Student: The target is the HTH-type transcriptional repressor KstR2 C-terminal domain-containing protein.

Target sequence: MLAAILADASRGLLDGGRRTIAAAGEPAGALRDLIRFHVDFALANADVIRVQDRDLGSLDEADAHEVRRLQREYVELWVGVLARLRPDRAESELRIRAHAAFGLINSTPHSARIHGRRPADRVVRGILEDMAWSSLTS

Starting minibinder: SSFFAFSFVGFFSFFLDFFEDFIDDGDGGDPKLVKLAIKLLKNAKKALEKLLKYYEEYLENGDDPEEAKWITKALRKYIKAVEKIIKRLEKLL

Here is the predicted structure of the unmutated complex.
Amino acid sequence: MLAAILADASRGLLDGGRRTIAAAGEPAGALRDLIRFHVDFALANADVIRVQDRDLGSLDEADAHEVRRLQREYVELWVGVLARLRPDRAESELRIRAHAAFGLINSTPHSARIHGRRPADRVVRGILEDMAWSSLTS
Amino acid sequence: SSFFAFSFVGFFSFFLDFFEDFIDDGDGGDPKLVKLAIKLLKNAKKALEKLLKYYEEYLENGDDPEEAKWITKALRKYIKAVEKIIKRLEKLL
């Protein structure tokens, strides 16, 4: 059902993000790999995303809480990478940066039917990756 | 036959909720964080505008105009919501 779908993909994103970070060497590389992973995940899971826009308000309180918990945990994963890259920056700044990048990528409408054309997919990917890098590192 | 078109782990409402809580909780009293939030939201707005332009061109020339129409409608809604938050943040300065 809707709640199970949202939780499953939130866990998939979290688990995949953890594996990406574990495989990466240095913090800048980890950040690049994590951005690519996230955009890949968003484009591959575009069909599920449309349900979220309309139906999140209809989840019961426990299910909504669990989805938000998983999303917060994923944000903290990125904050951890950013803190290694920029130990000079406060966590409050890093959270703002992570939320700006994630919220947009995770919320941006995509369609598998439109993205079946490879050059079009590359354009959308480039826009999202450029925005994410700029927001996270500038 | 409508298919899902949004990233589902980061609802646009989740994105908006973070920045609305930032404004409402009084941490919008830190001008450095407010200026950073504005800068980042303007960057996000630029990305949404580029996506909108891409899908508008697809709507003119593509094979699935109903899907592109729905995506452009969502992007316009999101651009408007982001602008609203930027304006609220600017009032804190």

Tutor: All structures and binding outcomes here are computed, not measured.

Student: What does the first trial, F4S+S7F, do?

Tutor: Predicted affinity stays about level, so the start remains the working design. Neither helix 1 position had a stable contact. S4 now meets target A46 and V48, and F7 meets target A9, to no evident benefit.

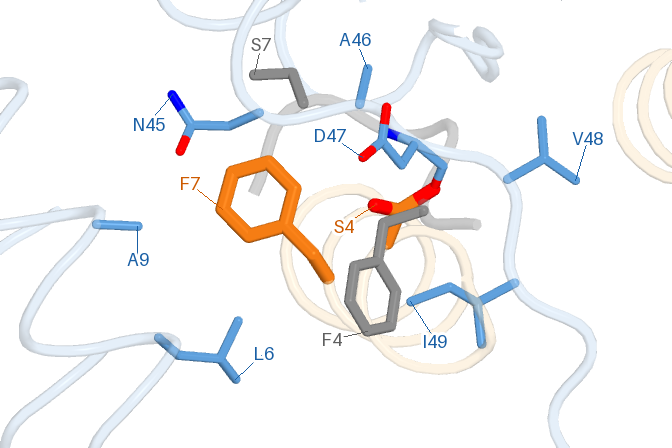
F4S+S7F near target A9, A46 and V48, with the old binder overlaid on the new pose, old side chains gray, new ones orange and target residues blue. Each close-up shows one of several predicted models, with close polar atoms joined by dashes; the text follows the consensus of the predictions, so the two can differ.

Student: And F4S+F6A+S7V+V9E?

Tutor: It is comparable by the score and is not kept. S4 hydrogen-bonds to the backbone of target N45, V7 and E9 reach target A9 and L56 respectively, and position 6 stays peripheral. Binder E67 loses its salt bridge to target R50, perhaps offsetting those gains.

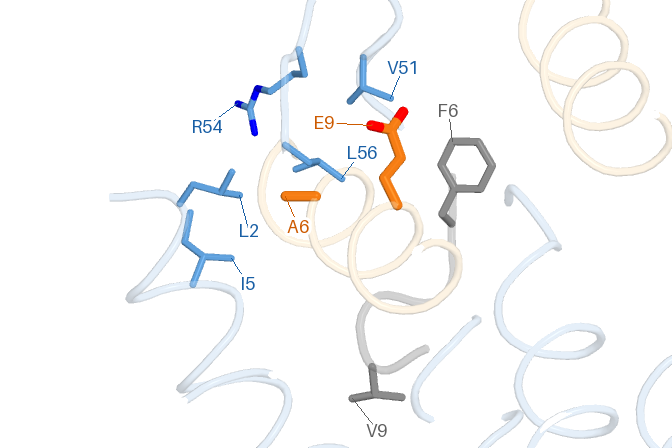
F6A+V9E near target L2 and L56, with the old binder overlaid.

Student: What about G10M+L40Q+A44V+Y54F?

Tutor: Predicted affinity rises, and this becomes the working design. Where glycine offered little, M10 lies against target A9 and S10, its backbone hydrogen-bonding to target Q71. In helix 2, Q40 keeps leucine's contact with target I96 and R97 while hydrogen-bonding to S135. The larger V44 covers target A100 as well as L104, and F54 retains tyrosine's partners. Fuller packing and polar pairing probably help, but the pose also shifts, and no mutation can be credited alone.

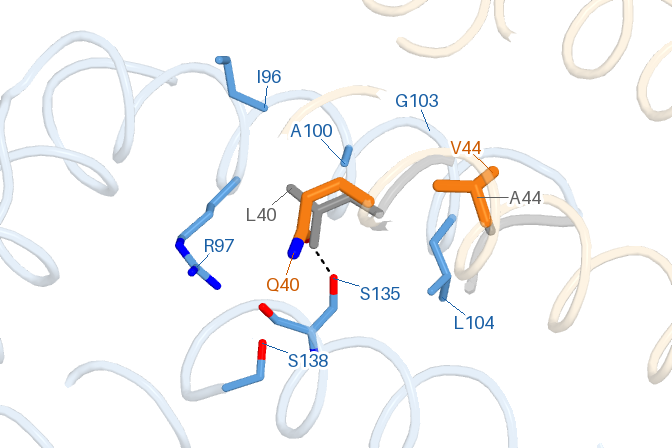
L40Q+A44V beside target I96, R97, A100, L104 and S135.

Student: How does F11W+E67D compare with that?

Tutor: The modelled interaction hardly changes, and neither mutation is kept. The bigger W11 ring adds target F102 to its neighbours L13, Q71, Y74 and N106. In helix 3, the shorter D67 still bonds with target S111 and R113 but no longer reaches I114.

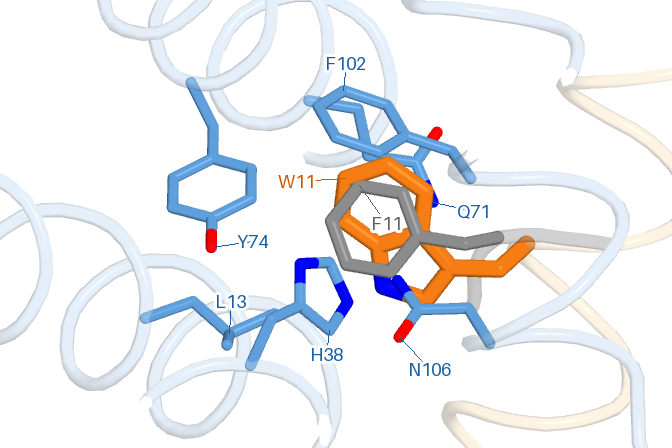
F11W among target L13, Q71, Y74, F102 and N106.

Student: And F4S+D63I?

Tutor: It is predicted to bind about as well, so the working design stands. Position 4 gives up a backbone hydrogen bond to target V51, while loop position 63, previously unengaged, only grazes target A120.

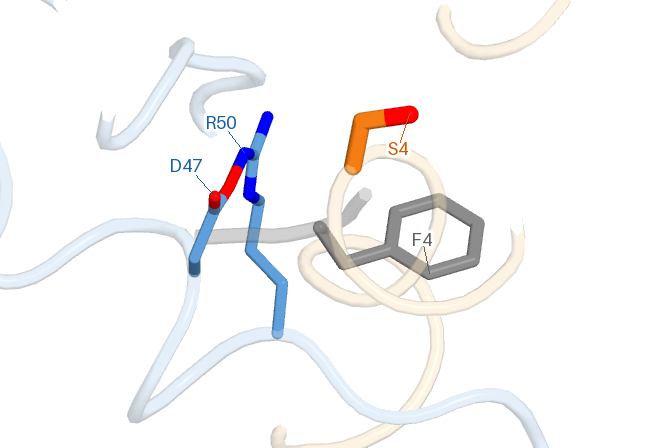
F4S near target D47 and R50, with the old binder overlaid.

Student: What happens with F18Q+L33R?

Tutor: Predicted affinity falls sharply, and the pair is dropped. The F18 ring spanned target R95, I96 and H99, whereas glutamine reaches only H99. R33 trades leucine's contact with target E93 and I96 for a hydrogen bond to S92. Binder F19 and F22 also leave target I96, suggesting that this nonpolar patch needs hydrophobic cover.

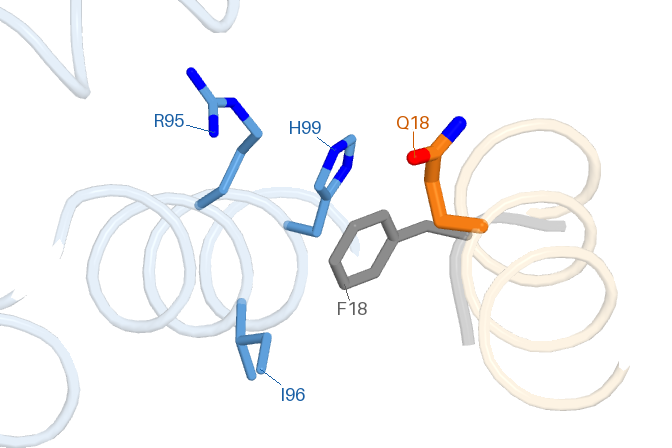
F18Q beside target R95, I96 and H99.

Student: How about F6I+F14N?

Tutor: It roughly ties by the score and is not adopted. F14 lay across target R68, Q71, R72, V75 and H99, and asparagine surrenders most of that. I6 gains a backbone hydrogen bond to target D47, but the contacts don't clearly explain why the loss is tolerated.

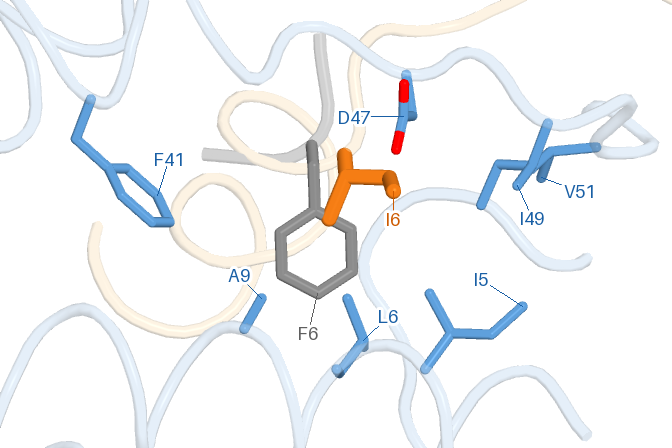
F6I near target I5, L6, A9 and D47.

Student: And F4L+I71P?

Tutor: Predicted affinity holds steady, and so does the working design. L4 loses the backbone bond to target V51. Proline can strain a helix, yet P71 still rests against target P109 as isoleucine did.

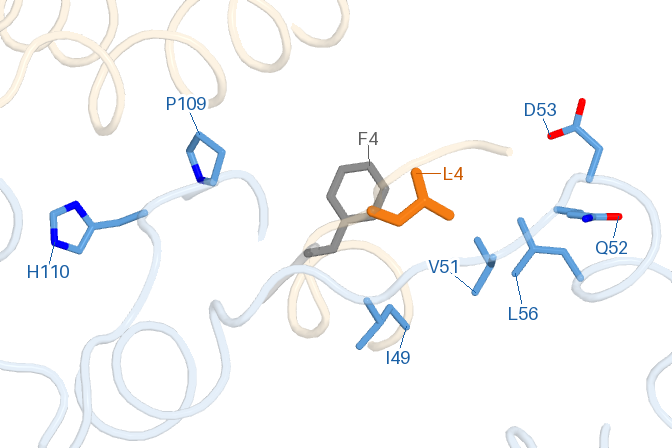
F4L near target I49 and V51.

Student: What does F8M+F11A+A37T+L51A do?

Tutor: The modelled interaction gets much weaker, so the set is discarded. M8 leaves target N106 and S107, A11 loses target L13, Q71 and Y74, and A51 no longer reaches target V124 and I127. T37 meets target I96, and the pose shifts. Shrinking large hydrophobic side chains to alanine probably leaves gaps, though the blame can't be divided.

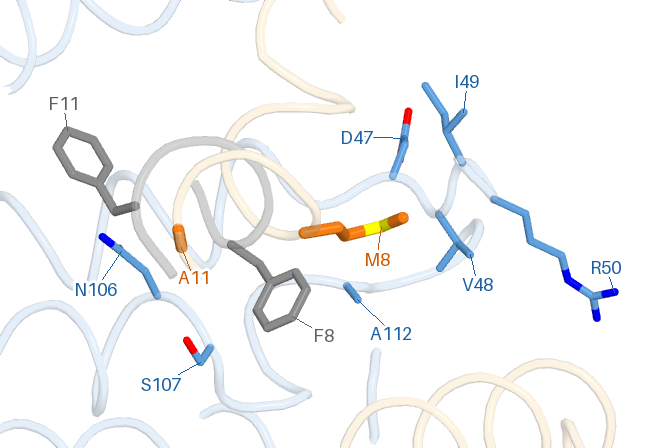
F8M+F11A near target N106 and S107.

Student: What does F4H+L48D do?

Tutor: It is predicted to bind better and becomes the working design. Position 4 exchanges its backbone bond with target V51 for a hydrogen bond to the backbone of target H110. L48 only brushed target S107, whose hydroxyl now hydrogen-bonds with D48. Binder N43 also gains a bond to target S135. Matching polar partners plausibly helps, but either mutation could be responsible.

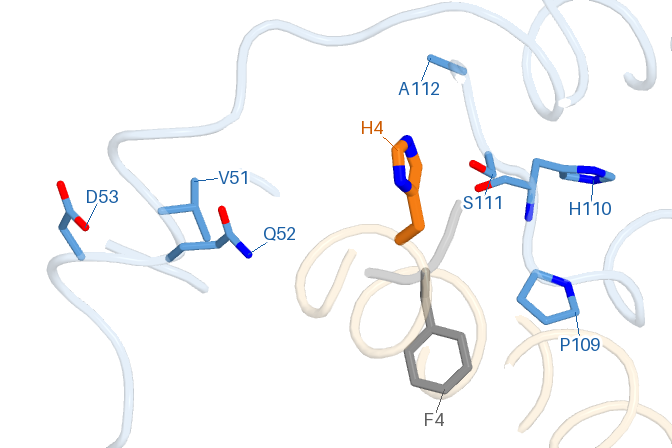
F4H near target V51 and H110.

Student: And F8S+Y58F?

Tutor: Predicted affinity scarcely moves, and neither is kept. S8 gives up the ring's contact with target S107. F58 stays against target I114 but lacks the hydroxyl that bonded to R117, so that bond looks dispensable.

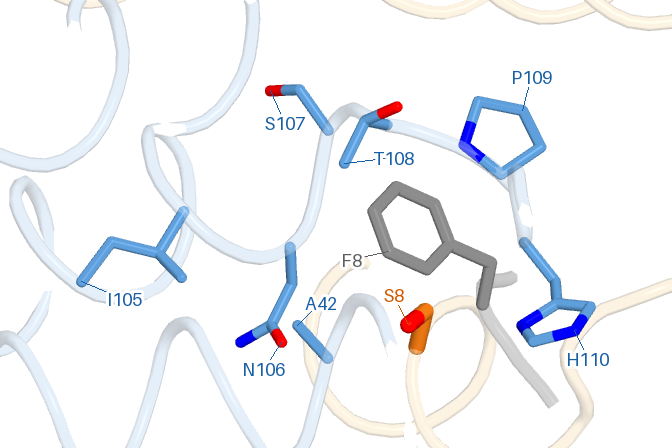
F8S near target N106, S107 and T108.

Student: How does F11L+S13D+F15S+F18L fare?

Tutor: It is far inferior by the score and is rejected. L11 loses target L13, Q71 and N106, and D13 loses serine's hydrogen bond to target R68. S15 meets target F102 instead of H99, A100 and G103, while L18 retains only target H99. The pose shifts, possibly because these rings together seat helix 1.

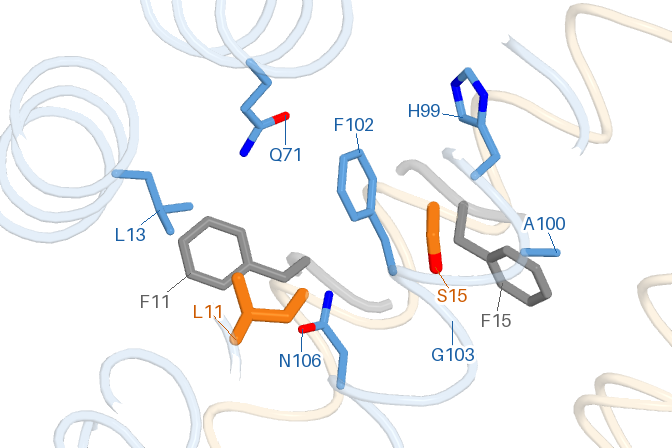
F11L+F15S among target L13, Q71, H99, F102 and G103.

Student: What about F14R+F18M+D64G+E67Q?

Tutor: It is predicted to bind much worse, so nothing carries forward. R14 holds none of phenylalanine's contacts, and M18 keeps only target H99. Removing the acids at 64 and 67 ends their salt bridges to target R113, and the pose moves. Since F14N was tolerated earlier, losing that ring may not be the main cause, although arginine could be repelled by target R68 and R72.

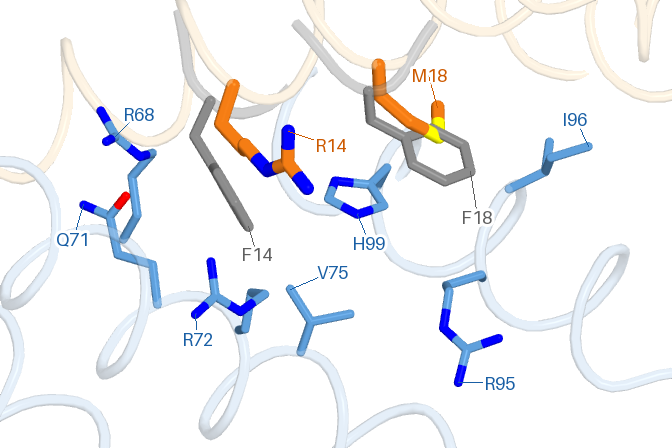
F14R+F18M near target R68, R72, I96 and H99.

Student: And F18L+K46R?

Tutor: Predicted affinity falls steeply, and the working design stays. R46 sits closer against target M131 than lysine did, but L18 loses target R95 and I96, and binder F12 leaves target G103 and S107. K46R is conservative, making F18L the likelier culprit. Hydrophobicity alone seems unable to replace the broad, flat ring.

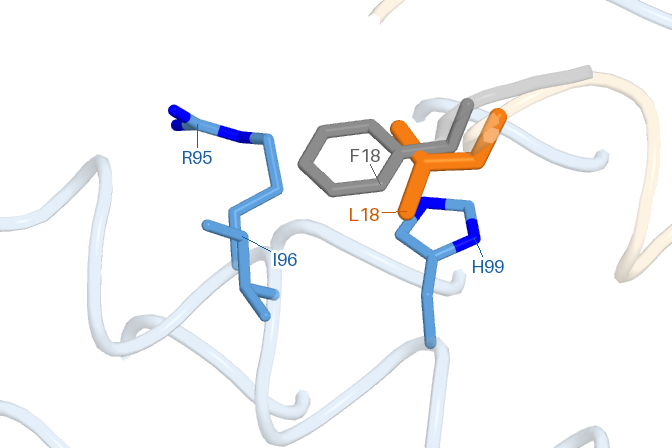
F18L beside target R95, I96 and H99.

Student: What happens with F15Y+A47M?

Tutor: The modelled interaction gets weaker, and the pair is set aside. M47 adds target L128 to L104 and M131, but Y15 loses target A100, and binder F12 again leaves target G103 and S107. Either the added hydroxyl or the bulkier methionine may disturb a close fit.

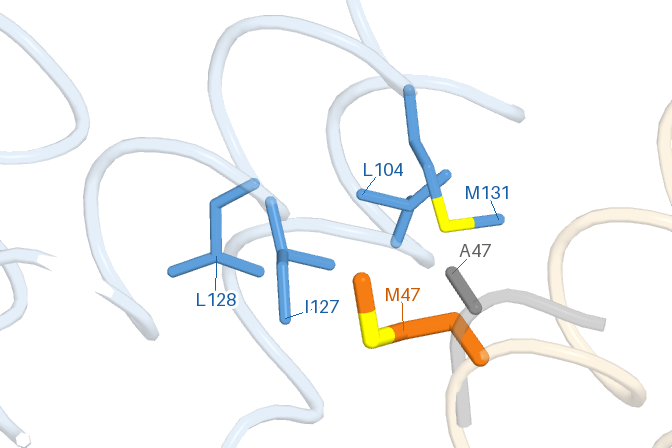
A47M among target L104, L128 and M131.

Student: How about F8I+F18L+L51F+D64L?

Tutor: By the score it is much inferior, so it is dropped. In a shifted pose, I8 moves from target S107 to A46, and F51 swaps target V124 for L128. L64 replaces the salt bridge to target R113 with nonpolar contact at I114 and P119. L18 finds target Q71 and R72 but abandons R95 and I96, which again may be the costly loss.

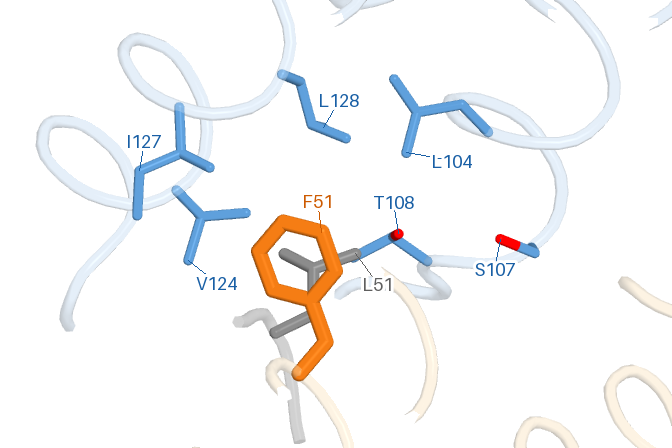
L51F among target T108, V124, I127 and L128.

Student: And N43Y+E67D?

Tutor: Predicted binding is much the same, and neither is adopted. Y43 replaces a hydrogen bond to target S135 with contact along S134, S135 and S138. D67 keeps its bond to target S111 but loses I114 and R113, suggesting that this salt bridge is not essential.

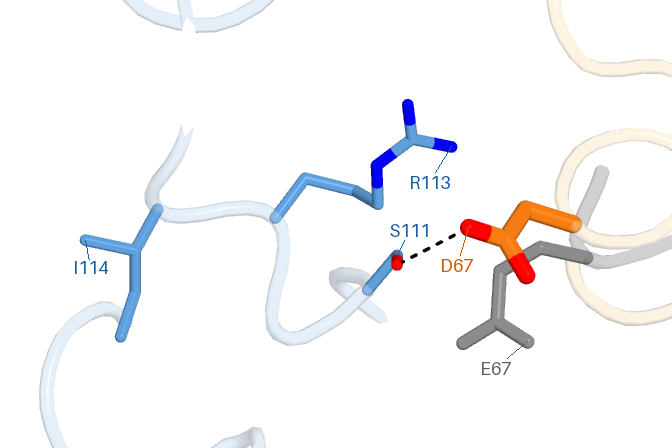
E67D beside target S111, R113 and I114.

Student: What does F3M+F6Y+L33Y+Y78V give?

Tutor: A near tie by the score, leaving the working design in place. M3 moves from target V48 and V51 to R50 and Q52. Y6 leaves target L2 for a wider patch including L6, F41 and I49. Y33 keeps leucine's partners, while V78 loses target P109. New contacts near the binder's N-terminus again bring no net gain.

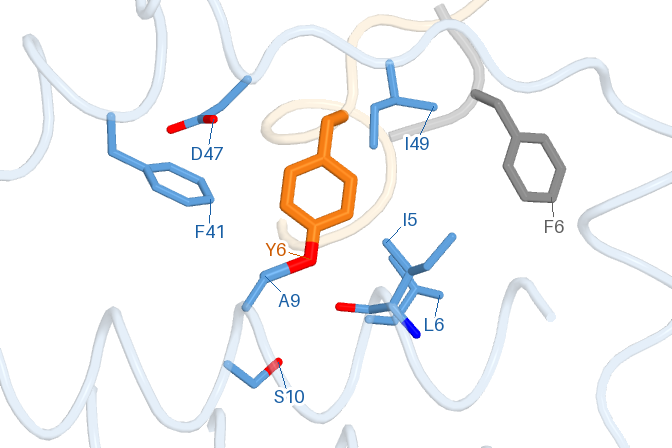
F6Y near target L6, F41 and I49, with the old binder overlaid.

Student: And F18L+D64E+I71V+Y78F?

Tutor: The modelled interaction gets far weaker, and the set is rejected. L18 keeps target I96 and H99 this time but loses R95. E64 fails to keep the salt bridge to target R113. V71 stays on target P109, whereas F78 leaves it. Merely reaching target I96 from position 18 may not suffice, though the other mutations could contribute.

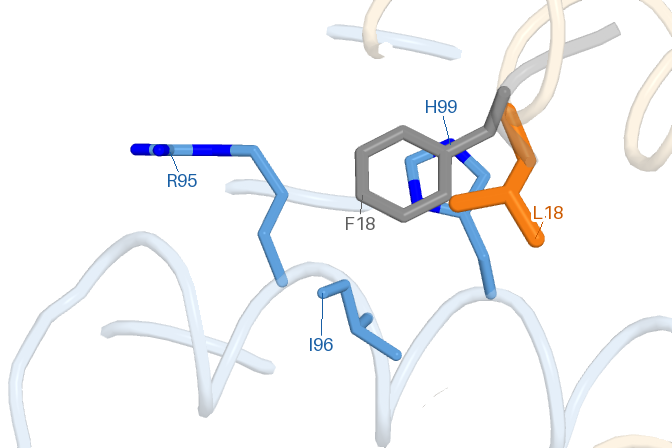
F18L near target R95, I96 and H99.

Student: Which design is best overall?

Tutor: The one carrying F4H+G10M+L40Q+A44V+L48D+Y54F. It is predicted to bind far better than the start, and its interface is modelled with confidence.

Final sequence: SSFHAFSFVMFFSFFLDFFEDFIDDGDGGDPKLVKLAIKQLKNVKKADEKLLKFYEEYLENGDDPEEAKWITKALRKYIKAVEKIIKRLEKLL

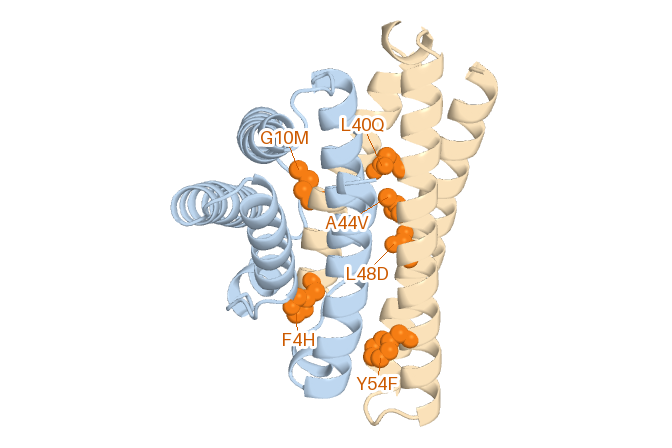
The final complex, with the target pale blue, the binder pale orange and side chains that differ from the start as orange spheres.

Student: So what does this target want from a binder?

Tutor: The predictions favor an aromatic face on helix 1, especially F18 against target R95, I96 and H99. Every trial replacing it, whether with glutamine, methionine or leucine, is far inferior by the score, though it never changes alone. Binder F19, F22, L33 and L36 also cover target I96. Position 11 seems to need a large ring near target L13 and Q71, and position 15 phenylalanine against target A100 and G103.

Along helix 2, they favor hydrophobic V44 on target A100 and L104, with L51 and F54 around target V124. Polar side chains suit polar partners: Q40 at target S135, D48 at target S107 and, in helix 1, H4 at the backbone of target H110. H4, M10, Q40, V44, D48 and F54 all arrive in groups, so their individual worth is uncertain. Binder D64 facing target R113 looks worth keeping, though it only ever changes alongside F18.

The predictions argue against shrinking the side chains at binder positions 11, 15, 18 and 51, and against trusting added contacts alone, since many near the binder's N-terminus leave predicted affinity unchanged.